# Side-chain replacements in a minibinder against a VRR-NUC domain-containing protein

The target was a VRR-NUC domain-containing protein: MLEKNIEAKVCGYARERGLLAYKFTSPAHAAVPDRLFILPGGRMFSGDILPGGRMFFCEFKRRGQKPTPAQEREHKRLRAYNVPVFVIDNVDDGLRMIDEMLASC

The starting binder had this sequence: DVEDDLYLAIQKMLGILMDEEIEADEIVWVEEDGKLVVVMKALPGGRFSDRVRRRISELDERLGRVKPIKIILQDDDQ

Backbone model:
Amino acid sequence: MLEKNIEAKVCGYARERGLLAYKFTSPAHAAVPDRLFILPGGRMFSGDILPGGRMFFCEFKRRGQKPTPAQEREHKRLRAYNVPVFVIDNVDDGLRMIDEMLASC
Amino acid sequence: DVEDDLYLAIQKMLGILMDEEIEADEIVWVEEDGKLVVVMKALPGGRFSDRVRRRISELDERLGRVKPIKIILQDDDQ
Repeated sequence: MLEKNIEAKVCGYARERGLLAYKFTSPAHAAVPDRLFILPGGRMFSGDILPGGRMFFCEFKRRGQKPTPAQEREHKRLRAYNVPVFVIDNVDDGLRMIDEMLASC
Repeated sequence: DVEDDLYLAIQKMLGILMDEEIEADEIVWVEEDGKLVVVMKALPGGRFSDRVRRRISELDERLGRVKPIKIILQDDDQ
């Protein structure tokens, strides 16, 4: 299954459950994750920066494919800011990820 | 560092995104001469409301006073 098809199914599932899902791109930085997800149900916290508990990134891959070294470096950078980064290579794992993140709210 | 500024900008935007339930297609970012430009693109055929523009503009002014960051909302109306 193409990774864009996996992404589309996971994003549809997430939106049906109230998550926001944005394509995330940079013309100069091809290694950034494919999608930014935002969990539902929160309200603005008096202008304070949320510590990453409401947002997370997802990189979509064909089954069995691993992130490139450039992607791994960017994922490490994101995780150092306490922003979760998931690597998803099949639909079932992606749907499980969405369910698990919703349960942690 | 531009990437640090990007994640700061996204974290600050998070409250507005959640409150307004902003429907957008894509977040694109570019570095230009040490300045971070973050573009939020509306859904195809869509546009951002005046309220969203006002809230994002207020954030942009506040961040721009302390960081070389610019936030732009880009409509896709016809």

All structures and effects on binding described here were computed, and none was measured.

## The first helix, the loop and the first strand

The first variant changed binder Glu3 to Asp and Ile22 to Arg, and predicted binding suffered. Glu3, in the first helix, had formed a hydrogen bond to target His29 and a salt bridge with target Arg77, while the backbone of Ile22, in the following loop, had bonded to target Tyr22. The shorter Asp may have reached its partners less well, but the variant could not be placed reliably, and neither replacement could be singled out.

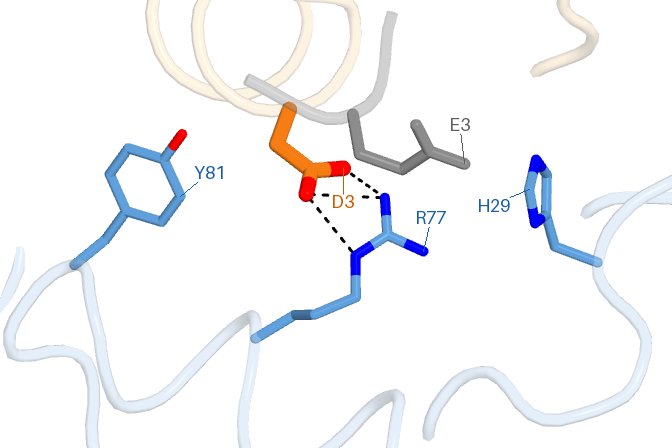
Binder Glu3 to Asp near target His29, Arg77 and Tyr81, with the old side chain gray, the new one orange and target residues blue. Throughout, dashed lines are the polar contacts of just the one model drawn; the text counts only contacts that most of the models share.

The predicted effect on affinity of changing binder Asp4 to Ala and Val30 to Tyr was strongly beneficial. Ala4 gave up a hydrogen bond to target Tyr81 but still lay against it, and Tyr30, on the first strand, reached target Pro27, which valine had not. Binder Tyr7 also gained a hydrogen bond to the backbone of target Leu78. Either replacement could have driven the gain, and both entered the parent sequence, on which further variants were built.

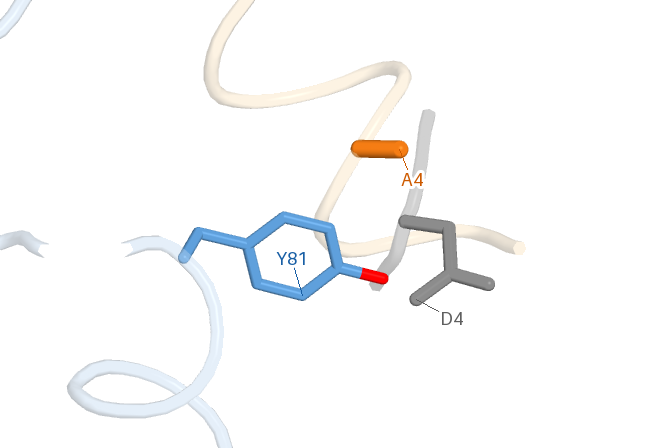
Binder Asp4 to Ala beside target Tyr81.

## The second helix

Changing binder Arg55 to Tyr weakened predicted binding. Neither residue touched the target consistently. Elsewhere, binder Tyr7 lost its bond to target Leu78, but the contacts did not explain how the replacement acted.

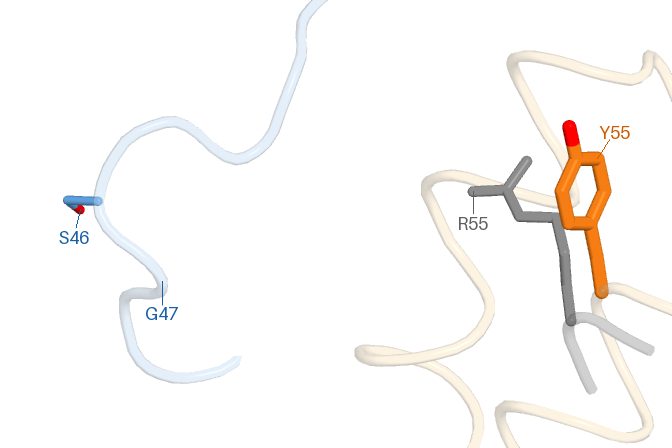
Binder Arg55 to Tyr, with target Ser46 and Gly47.

## The paired strands and the neighboring helix face

For binder Ile22 to Leu, Ala24 to Phe, Ile27 to Phe and Trp29 to Leu, computed binding went down sharply. In the parent sequence, Ile27 and Trp29 had paired their backbones with the target strand at Lys23 and Thr25, and both side chains had rested on target Phe24. No dependable complex emerged for the variant. Crowding at positions 24 and 27, or loss of the ring at 29, may have disrupted this pairing.

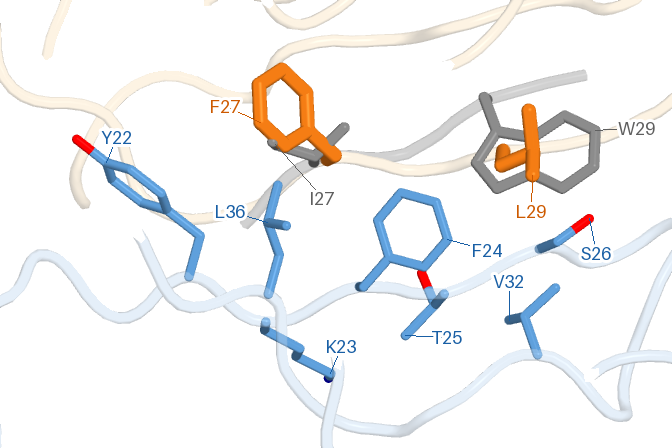
Binder Trp29 to Leu and Ile27 to Phe, with target Tyr22 through Ser26, Val32 and Leu36.

According to the prediction, Tyr7 to Trp made the binder much worse at holding the target. Tyr7 had sat among target Met55, Phe57, Leu78, Tyr81 and Val83. Tryptophan kept most of these neighbors but lost target Val83 and the hydrogen bond to the target backbone, suggesting that its double ring was too bulky for this hydrophobic pocket.

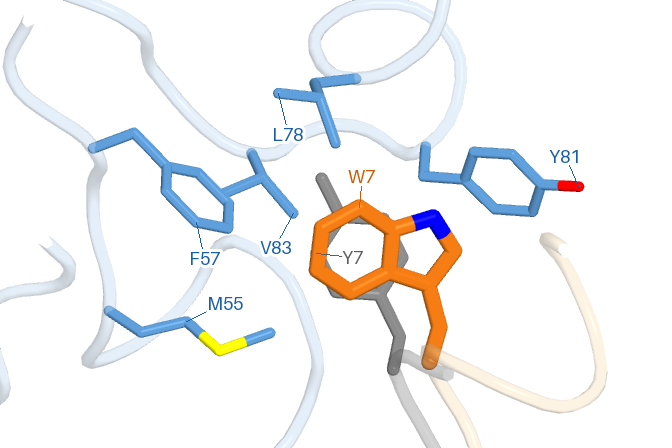
Binder Tyr7 to Trp among target Met55, Phe57, Leu78, Tyr81 and Val83.

With Glu26 to Trp and Trp29 to Tyr in place, the binder was predicted to fall far short of the parent sequence. Tyr29 kept the contacts of tryptophan, including target Phe24, His29 and Val32, whereas Trp26 touched target Thr25 without the hydrogen bond that glutamate had made. Binder Tyr7 and Glu31 also lost hydrogen bonds. Bulk at 26 or a poorly accommodated hydroxyl at 29 could have been responsible.

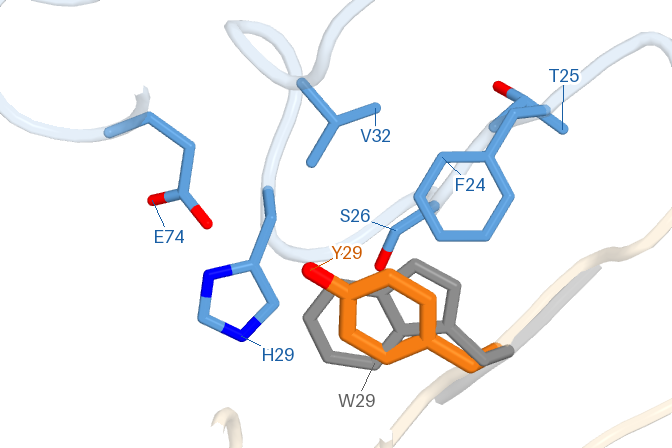
Binder Trp29 to Tyr, with target Phe24, His29, Val32 and Glu74.

When binder Gly15 to Ala, Ala24 to Ile, Asp25 to Thr and Glu31 to Lys were combined, modelled binding suffered badly. Ala15 only grazed the target, and Ile24 stayed on target Tyr22. Thr25 kept the backbone pairing with target Lys23 but lost the salt bridge to it, and Lys31 lost the hydrogen bond to target His29. Removing these acidic groups plausibly contributed.

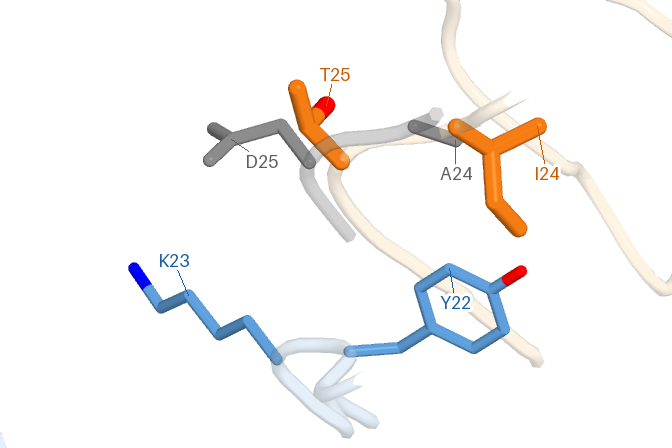
Binder Asp25 to Thr and Ala24 to Ile beside target Tyr22 and Lys23.

The expected effect on affinity of binder Leu6 to Arg, Lys12 to His, Leu14 to Asp and Glu26 to Lys was severely detrimental. Leu14 had leaned on target Tyr22 and Ile38, Leu6 had brushed target Phe24, and Glu26 had lain beside target Lys23. The variant's placement was too uncertain to interpret, although a short acid on a nonpolar surface and a lysine beside another lysine were both likely liabilities.

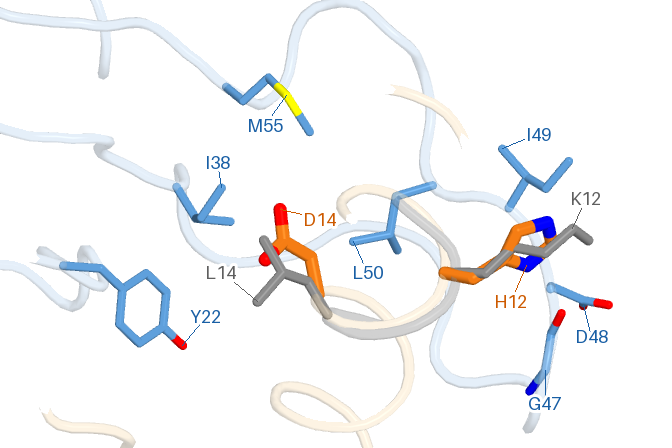
Binder Leu14 to Asp and Lys12 to His, overlaid on the parent's pose, with target Tyr22, Ile38, Gly47 and Met55.

Binder Tyr7 to Ile with Glu26 to Tyr had essentially no effect on predicted binding, and the parent sequence was retained. Ile7 kept target Leu78, Tyr81 and Val83 as neighbors without any hydrogen bond, while Tyr26 lay on target Lys23 and Thr25. Unless the two effects cancelled, a smaller branched side chain seemed sufficient at position 7.

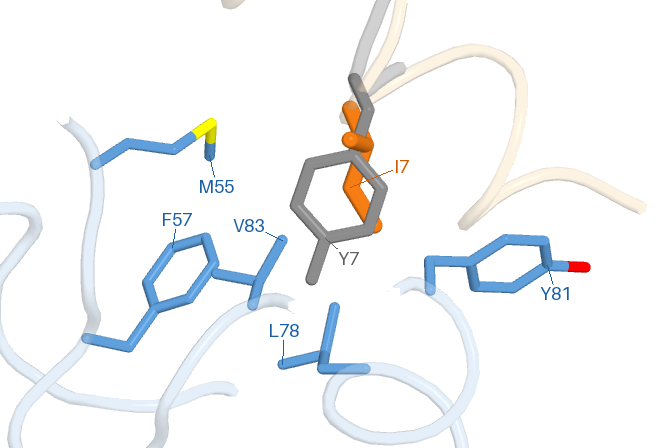
Binder Tyr7 to Ile among target Met55, Phe57, Leu78, Tyr81 and Val83.

## Along the first helix and into the loop

For binder Glu3 to Tyr, computed binding went up markedly. In the parent sequence, Glu3 had sat close to the like charge of target Glu74. Tyrosine hydrogen-bonded to that residue and lay against target Arg77, Leu78 and Tyr81, and binder Asp1 gained a salt bridge with target Arg77. Relief of repulsion and broader packing probably both helped, and Tyr3 was carried forward.

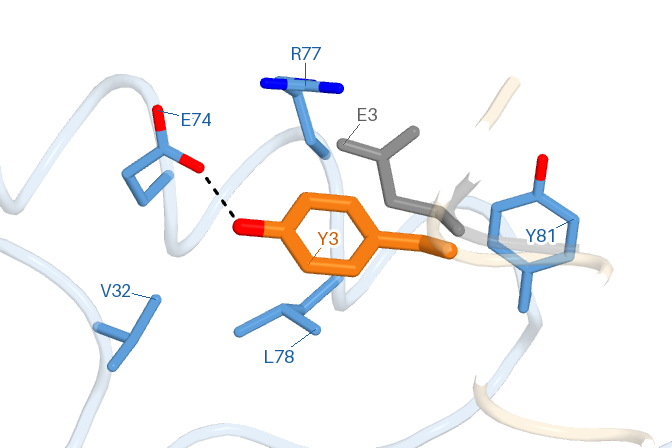
Binder Glu3 to Tyr, with target Glu74, Arg77, Leu78 and Tyr81.

By the prediction, Ile10 to Leu left the binder worse at holding the target. The side chain stayed on target Met55 but traded target Leu36 for Phe24. One helical turn away, binder Tyr7 lost target Phe57 and its bond to the target backbone, so leucine may have fitted awkwardly beside this large neighbor.

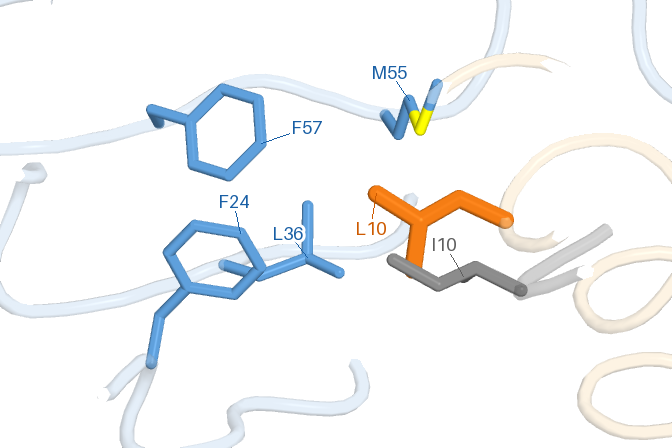
Binder Ile10 to Leu among target Phe24, Leu36, Met55 and Phe57.

With Tyr7 to Val, Ile10 to Leu, Glu21 to Arg and Ile22 to Val in place, the binder was predicted to outbind the parent sequence, and all four were kept. The binder shifted on the target, with Val7 touching target Tyr81 and Val83, and Leu10 now reaching target Phe24, Leu36 and Met55 together. In the loop, where their predecessors had made no steady contact, Arg21 bonded to the backbone of target Gly18 and the backbone of Val22 bonded to target Tyr22. The smaller Val7 may have made room for leucine, or the loop may have supplied the gain.

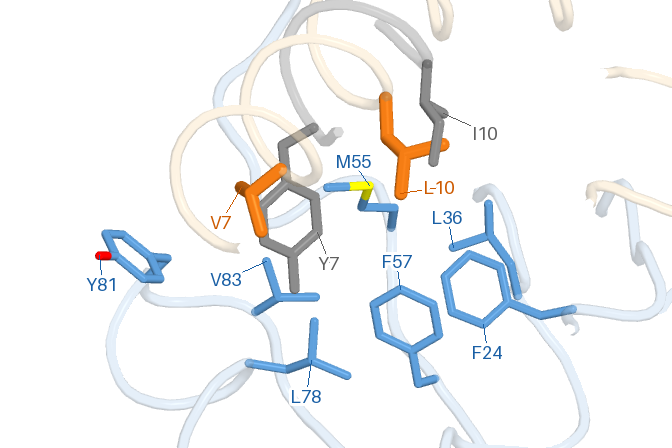
Binder Tyr7 to Val and Ile10 to Leu, with target Phe24, Leu36, Met55, Tyr81 and Val83.

## The flanks of the helix and strand

As for binder Ala4 to Lys, Leu14 to Arg, Tyr30 to Thr and Glu31 to Asp, predicted binding was largely unaffected, and none was adopted. Lys4 and Thr30 stayed on target Tyr81 and Pro27, respectively, and Asp31 bonded to target His29. Arg14 lost target Met55 but still lay on target Ile38, and it bonded to the target backbone at Leu39 and Gly53. Its long aliphatic stem may have stood in for leucine.

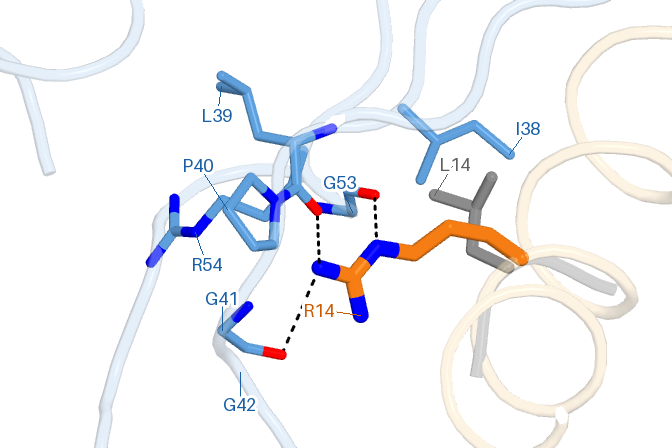
Binder Leu14 to Arg, with target Ile38, Leu39, Gly53 and Arg54.

No real effect on affinity was expected from binder Tyr3 to Phe, so tyrosine stayed. Phenylalanine lost the hydrogen bonds to target His29 and Glu74 but remained against target Arg77, Leu78 and Tyr81. This suggested that the uncharged ring mattered more than its hydroxyl.

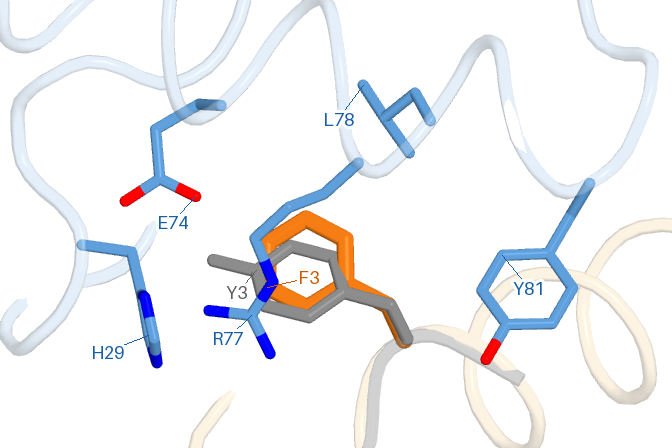
Binder Tyr3 to Phe, with target His29, Glu74, Arg77, Leu78 and Tyr81.

Binder Tyr30 to Asn had no appreciable effect on modelled binding and was not kept. Asparagine still touched target Pro27, and binder Val28 joined it there, so this contact did not seem to require a ring.

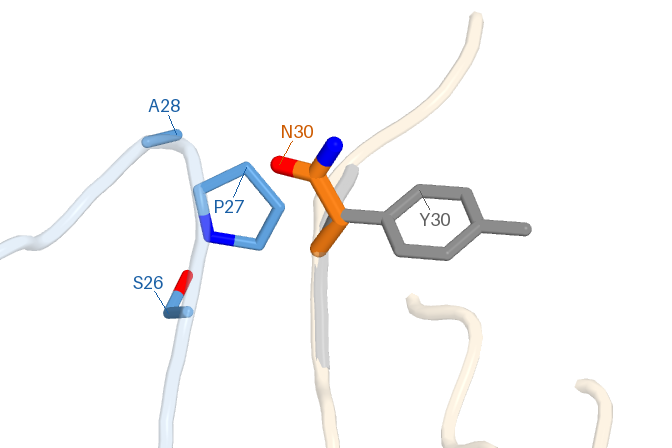
Binder Tyr30 to Asn beside target Ser26, Pro27 and Ala28.

For binder Leu14 to Ala with Trp29 to Phe, computed binding stayed about level, and the parent sequence stood. Ala14 kept target Ile38 but lost target Arg54 and Met55, while Phe29 reproduced the contacts of tryptophan. A single nonpolar ring apparently sufficed at 29, although the two replacements were not tested separately.

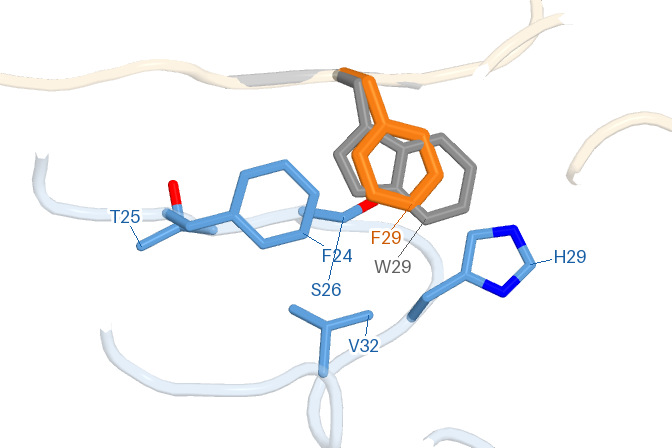
Binder Trp29 to Phe, with target Phe24, Thr25, Ser26, His29 and Val32.

## The whole interface

The best design differed from the start at Tyr3, Ala4, Val7, Leu10, Arg21, Val22 and Tyr30. It was predicted to bind far better, with a confidently modelled interface.

Its sequence was: DVYADLVLALQKMLGILMDERVEADEIVWYEEDGKLVVVMKALPGGRFSDRVRRRISELDERLGRVKPIKIILQDDDQ

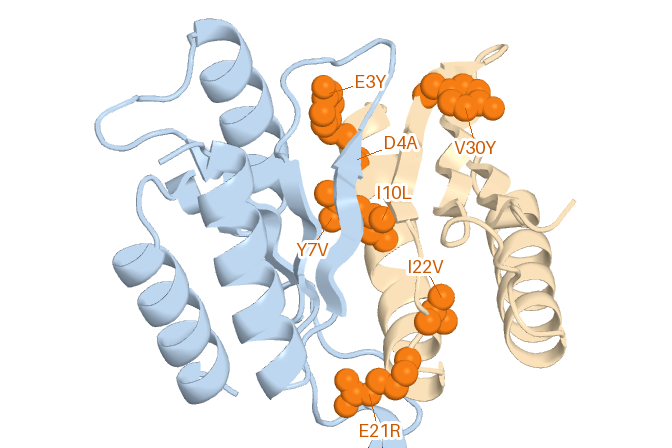
The final complex, with the target pale blue, the binder pale orange and side chains that differ from the start as orange spheres.

The predictions favored a binder that paired a strand with target Lys23 and Thr25 and laid a nonpolar helix face alongside. On the binder strand, that meant Ile27 and either Trp or Phe at 29 over target Phe24, while position 30 was permissive. On the binder helix, the clearest preference was an uncharged aromatic at 3, against target Arg77, Leu78 and Tyr81. A compact hydrophobic residue served at 7, and Leu10 was favored only in company with Val7, Arg21 and Val22. Binder position 14, on target Ile38, accepted Leu, Arg or Ala in the combinations tried.

The predictions disfavored an acid at binder position 3, Trp at 7 and Tyr at 55. Less certainly, because they came in groups, they also argued against Asp at 14, loss of the acid at 25, Trp or Lys at 26, Phe at 27, and Leu or Tyr at 29.